An arginine on a helix of the bacterial ribonuclease VapC stood out in the target site, where it placed a positive charge beside a largely hydrophobic patch rich in leucine. The starting design against this site was a helical minibinder of 70 residues. All structures and effects described here came from computation, and none was measured by experiment.

Target sequence: MTEYLLDTNIWIGLARGEAGLQKRLQGLRVSQVHCCSVVRGELEFGARKSQRVEANLSGFARLLAPFDSAPFDDGAAARYGVIRAVLEAAGTPIGANDLMIAAVALARDWVVVSRNAREFIRVPGLRVEVW

Starting binder sequence: DEMERILKELREKAKEVEDLEEVDEEVEKMREEYGKDSLFYSFLKFLFEKWADEKLFGEDGPVKREEYLR

In silico complex, binder last:
């Protein structure tokens, strides 16, 4: 069964009720979909920058409650080191948070889902979908 | 688009709720239709509750719902 790690922009779009994203959910189980601590950190930051800090923090907490959140653990750290070395040697670095997200996904054999895959597709071995 | 229609109808239902019991009744119907383990149900539930809280409690709906339930 394919399992997915949703990037920050996907969680935001789902929270807004975007029909195109809702279509993608059909036929999937809650257990197939994951968050990670890096994404939670980005959502936390976005809420704290917003015009409605408390409402957005509460909303994301409710949105994310059914889903696990994978830590950036030692398995992910090992993947991070490999990916970073490869991308720097190739002269095609990606953003630090995207690199950590990719590392978590590789350590778990998850598909990364994003609205924009331009940086993620640079990561060797990473499966990426655009929703 | 059928998904846009489903979401529009769900949003309109949320505007018609008068209390949290009606919210829970509609959520239970969705759970019965789609199954508790359905990802689609999980997000429809979230959206419906968000829109209903906005109707019942205003702009700060989720925060005020939490205060109400304490």
């Amino acid at each position: 069964m394919t399992e997915y790690l949703l990037d920050t922009n996907i969680w935001i779009g789902l929270a807004r009720g975007e029909a195109g994203l809702q279509k993608r959910l059909q036929g999937l189980r809650v257990s197939q979909v994951h968050c990670c601590s890096v994404v939670r950190g980005e959502l936390e930051f976005g809420a704290r920058k917003s015009q409605r800090v408390e409402a957005n923090l509460s909303g994301f907490a409710r949105l994310l409650a059914p889903f696990d959140s994978a830590p950036f653990d030692d398995g992910a750290a090992a993947r991070y080191g490999v990916i970073r070395a490869v991308l720097e040697a190739a002269g095609t670095p990606i953003g630090a948070n995207d690199l950590m997200i990719a590392a978590v996904a590789l350590a778990r054999d998850w598909v990364v889902v994003s609205r924009n895959a331009r940086e993620f597709i640079r990561v060797p071995g990473l499966r990426v979908e655009v929703w | 688009d059928e998904m846009e229609r489903i979401l529009k109808e769900l949003r309109e239902k949320a505007k018609e709720v008068e209390d949290l019991e009606e919210v829970d009744e509609e959520v239970e119907k969705m759970r019965e239709e789609y199954g508790k383990d359905s990802l689609f149900y999980s997000f429809l539930k979230f959206l419906f509750e968000k829109w209903a809280d906005e109707k019942l409690f205003g702009e700060d709906g989720p925060v005020k719902r939490e205060e109400y339930l304490r």

That arginine, target R62, formed salt bridges with E49 and D53 on binder helix 3. The same helix laid L39, F40, F43 and F46 across the patch, while binder helix 1 met target A19, Q22, K23 and Q26. Each step made one substitution in the parent sequence, meaning the best design up to that point.

## Step 1: E4W

According to the model, E4W likely diminished binding, and it was dropped. The glutamate in binder helix 1 had rested against target A19, which the tryptophan only grazed. The large ring apparently found no surface to bury itself against.

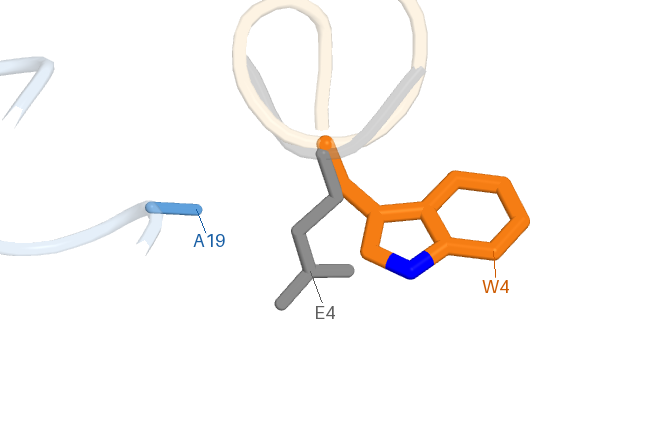
E4W beside target A19, with the old side chain in gray, the new one in orange and the target in blue. Each close-up shows one of several predicted models, with close polar atoms joined by dashes; the description keeps to bonds found in a majority of the models.

## Step 2: L39Y

Versus the parent sequence, L39Y was predicted to bind far worse, so the leucine stayed. From binder helix 3, it had nestled among target L25, L28, R29, V33 and F67, with a backbone hydrogen bond to L28. The variant could not be placed reliably on the target. A longer, rigid side chain with a polar tip may not have fitted this hydrophobic pocket.

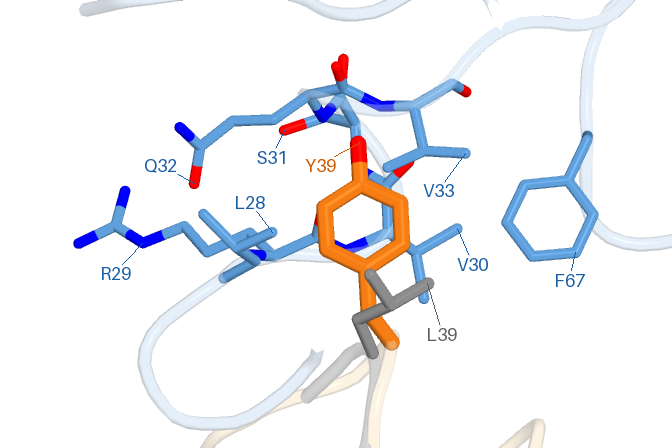
L39Y laid onto the parent's pose, among target residues including L28, R29, V33 and F67.

## Step 3: F43Q

As a variant of the parent sequence, F43Q was a stronger binder in the model, and it was carried forward. The phenylalanine in binder helix 3 had contacted target W11, L14, L25, L63 and F67. Glutamine kept L14 and L25, reached target Q22 and hydrogen-bonded to the backbone of L14, while binder F40 lost contact with target L25. Satisfying a backbone polar group plausibly outweighed the lost hydrophobic contact.

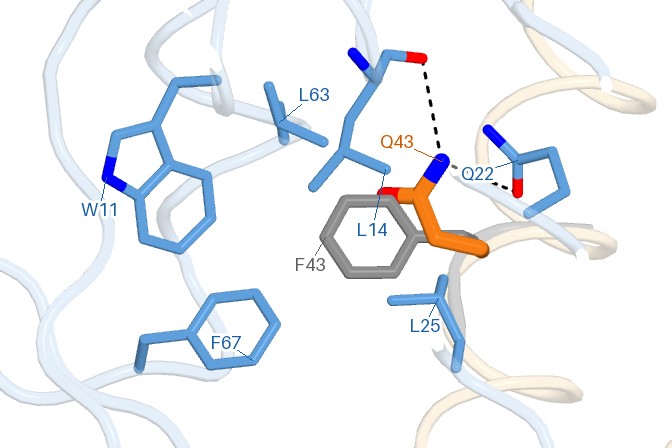
F43Q with target W11, L14, Q22, L25, L63 and F67.

## Step 4: F40E

F40E was classed as strongly affinity-reducing in the prediction and was discarded. Like the phenylalanine, the glutamate in binder helix 3 lay against target Q26, and it added a hydrogen bond to the backbone of target G27. However, binder L39 lost contact with target R29, and binder D53 lost its salt bridge to target R62. A charge beside the hydrophobic patch probably cost more than the new bond returned.

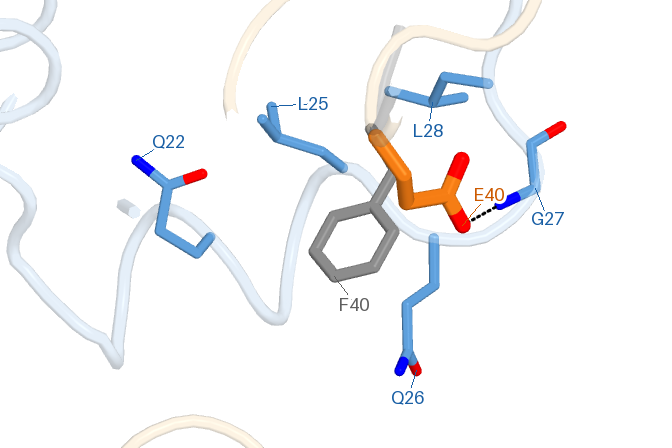
F40E with target Q22, L25, Q26, G27 and L28.

## Step 5: P62G

P62G rendered the binder about as potent at binding as before in the calculation, and it was not adopted. Proline and glycine alike, in binder helix 4, only brushed target S58 and R62, which suggested that the ring added little to the interface.

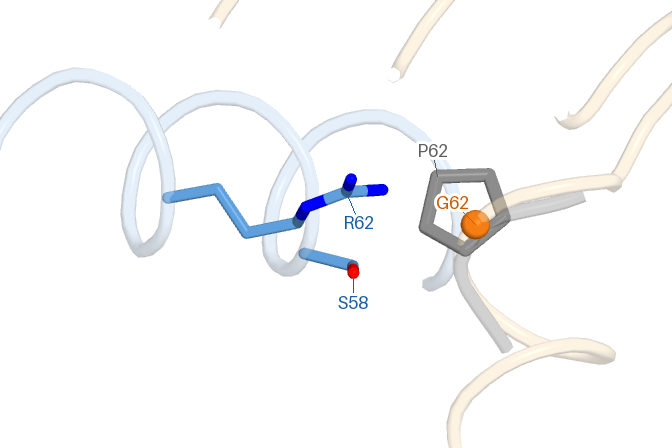
Binder P62G near target S58 and R62.

## Step 6: S42A

Predicted affinity following S42A turned out essentially unchanged, and the serine stayed. In binder helix 3 it had skimmed target V30, P66 and F67, whereas alanine skimmed only V30. Binder K50 also lost its hydrogen bond to the backbone of target A15, at no evident net cost.

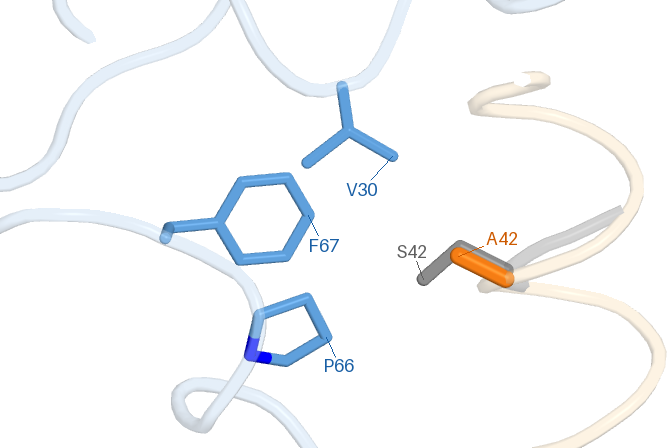
S42A with target V30, P66 and F67.

## Step 7: L47E

By the model's account, L47E likely diminished binding greatly, and it was rejected. The leucine in binder helix 3 had covered target G17. With glutamate, the binder took a different pose, in which the new residue met target P66. Glycine offers no side chain to pair with a charge, so the original fit may have needed a nonpolar residue here.

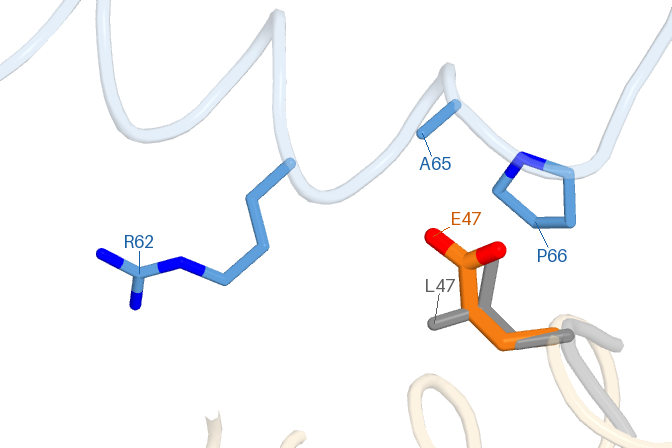
L47E with target R62, A65 and P66, the old binder laid onto the new pose.

## Step 8: M3A

Compared with the parent sequence, M3A was predicted to bind better, and it was carried forward alongside F43Q. The methionine in binder helix 1 had spread over target A19, Q22, K23 and Q26, while alanine kept only Q22 and K23. Binder L7 also lost contact with target A19, as did binder L39 with target V30. These losses did not explain the gain, though a small, helix-favoring residue may have settled more easily than a long, flexible one.

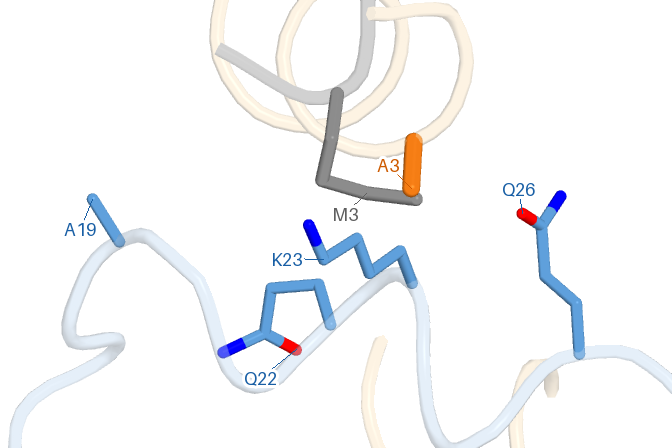
M3A with target A19, Q22, K23 and Q26.

## Step 9: F40E

Retried in the updated parent sequence, F40E was a far weaker binder in the model and was again discarded. Binder F40 now lay against target L25 and Q26, and the variant yielded no trustworthy pose. Failure in both backgrounds supported the inference that this surface disfavored an acid.

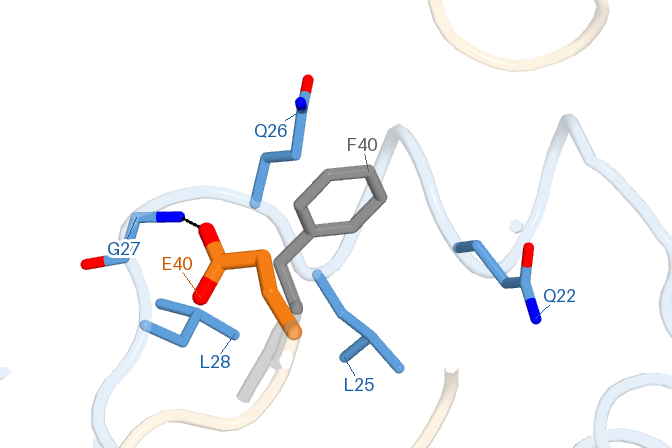
F40E beside target Q22 and the stretch from L25 to L28.

## Step 10: E33K

The prediction marked E33K as roughly affinity-neutral, and it was not kept. Neither residue, in binder helix 2, made lasting contact with the target, so the reversed charge presumably had little to act on.

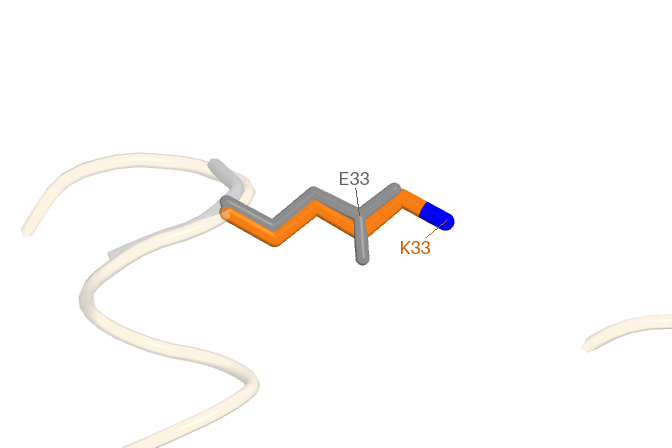
E33K, with no target residue near enough to draw.

## Step 11: P62G

Repeated with M3A in place, P62G left the binder's computed binding strength about the same, and the proline remained. Both residues again made only glancing contact with target S58 and R62, as expected of a position at the rim.

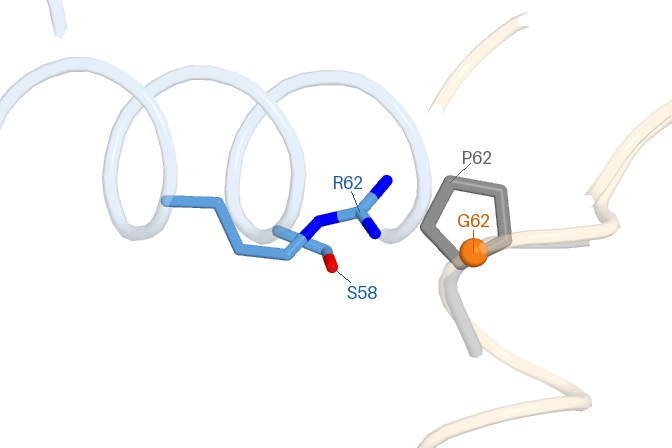
Binder P62G with target S58 and R62.

## Step 12: E67R

After E67R, modelled affinity came out much the same, so the parent sequence stood. The glutamate in binder helix 4 had no stable target partner, and arginine just reached target E54. The opposite charges seemingly met too loosely to help.

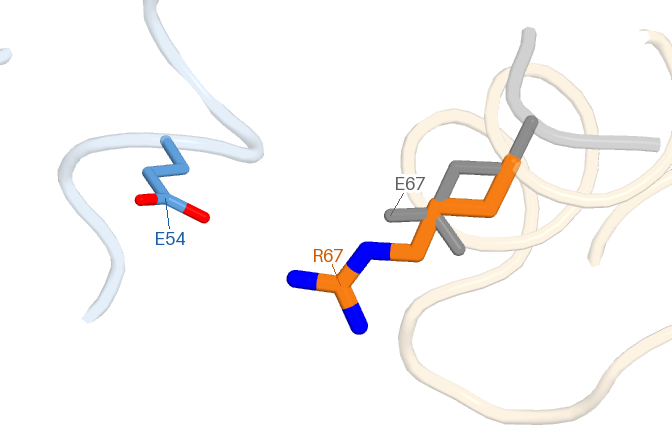
E67R near target E54.

## Step 13: D24E

The model indicated that D24E likely weakened binding sharply, and it was rejected. Neither acid, in binder helix 2, held a contact with the target. Elsewhere, binder L39 parted from target R29, and binder Q43 lost a hydrogen bond it had been making to target Q22. The longer side chain may have shifted the binder's helices, but contacts at the position itself offered no explanation.

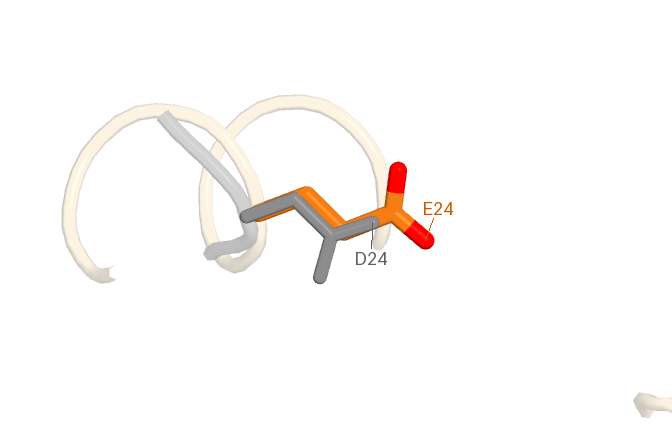
D24E, with no target residue within drawing range.

## Step 14: K8E

Against the parent sequence, K8E was predicted to bind about equally well and was not adopted. Although binder helix 1 met the target, neither residue at this position engaged it steadily, which probably explained the tolerance.

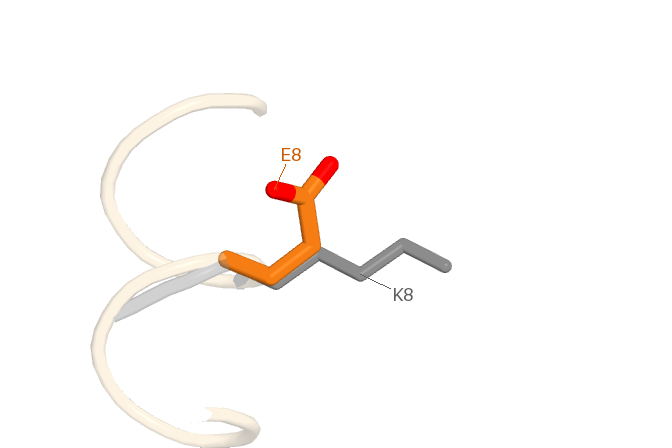
K8E, with no target residue close enough to show.

## Step 15: D19S

The D19S variant was about as effective a binder as the parent sequence in the model, and the aspartate stayed. This binder loop position had no persistent target contact before or after, and its charge appeared dispensable.

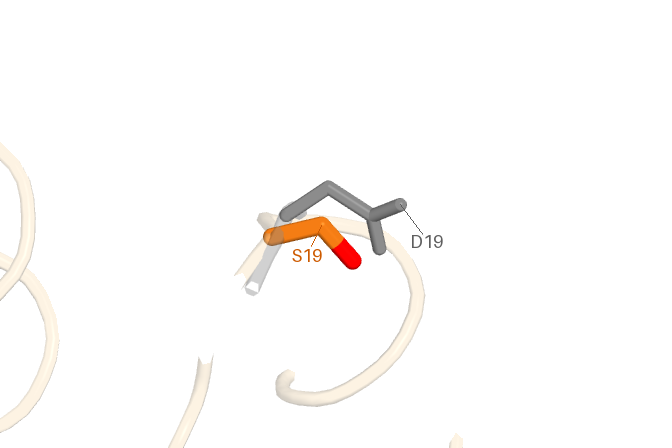
D19S, with no target residue near enough to appear.

## Step 16: S38I

The computed verdict on S38I was strongly affinity-reducing, and it was dropped. The serine, in the binder loop before helix 3, had lightly touched target L28 and V30, whereas isoleucine held no target contact. The backbone hydrogen bonds from binder D37 to target V30 and from binder L39 to target L28 disappeared, and D37 instead met target Q26 and bonded to the backbone of G27. Binder A3 also left target Q22, while binder L7 regained target A19. The bulky, branched side chain probably disturbed the loop's backbone pairing with the target.

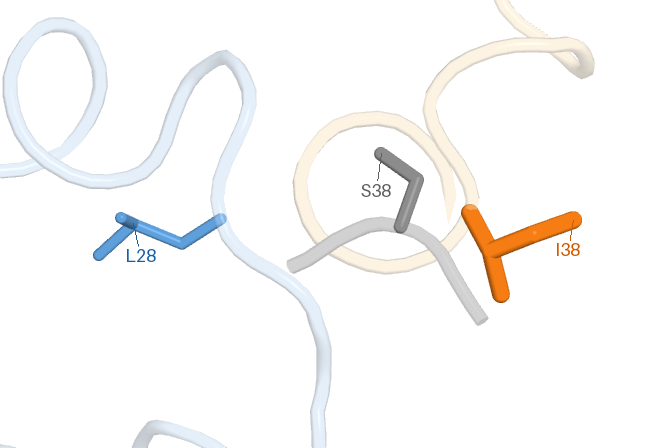
S38I near target L28.

## Step 17: E49L

E49L rendered the binder less potent at binding in the prediction, so the glutamate stayed. Its salt bridge from binder helix 3 to target R62 gave way to a faint touch by leucine. Binder F40 gained contact with target Q22 and binder P62 with target R62, but binder Q43 lost its hydrogen bond to Q22. The added packing apparently could not replace the polar interactions.

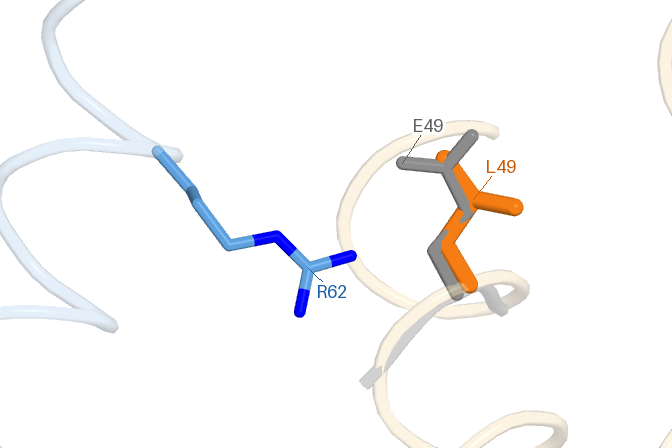
E49L beside target R62.

## The resulting design

The best design carried F43Q and M3A. It was predicted to bind far better than the starting design, with a confidently modelled interface.

Final binder sequence: DEAERILKELREKAKEVEDLEEVDEEVEKMREEYGKDSLFYSQLKFLFEKWADEKLFGEDGPVKREEYLR

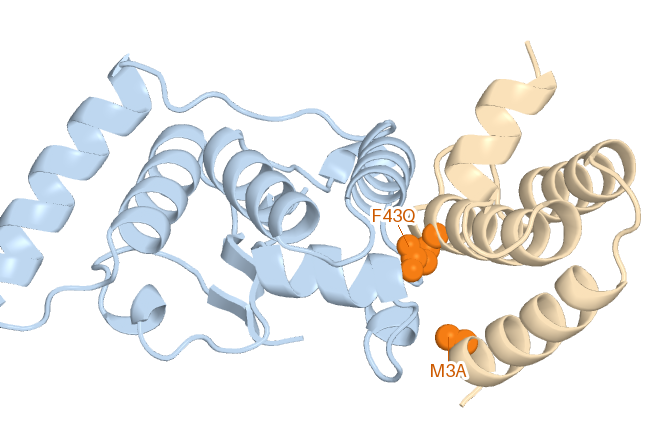
The final complex, with the target in pale blue, the binder in pale orange and the side chains changed by M3A and F43Q as orange spheres.

The predictions favored an interface carried by binder helix 3, with leucine at 39 in the hydrophobic pocket, phenylalanine at 40 against target L25 and Q26, and leucine at 47 over target G17. Binder position 43 did better with glutamine, which hydrogen-bonded to target Q22 and the L14 backbone, and position 49 with an acid facing target R62. Binder F46, K50 and D53 also made contacts but were never varied. Outside that helix, the predictions favored a small residue at binder position 3 and serine at 38, where the loop paired with the backbone of target L28 and V30.

They disfavored acids at binder positions 40 and 47, leucine in place of the acid at 49, and the bulkier side chains tried at 4, 38 and 39. Most substitutions at or beyond the rim changed little, but D24E showed that even a conservative change away from the target could sharply lower predicted binding.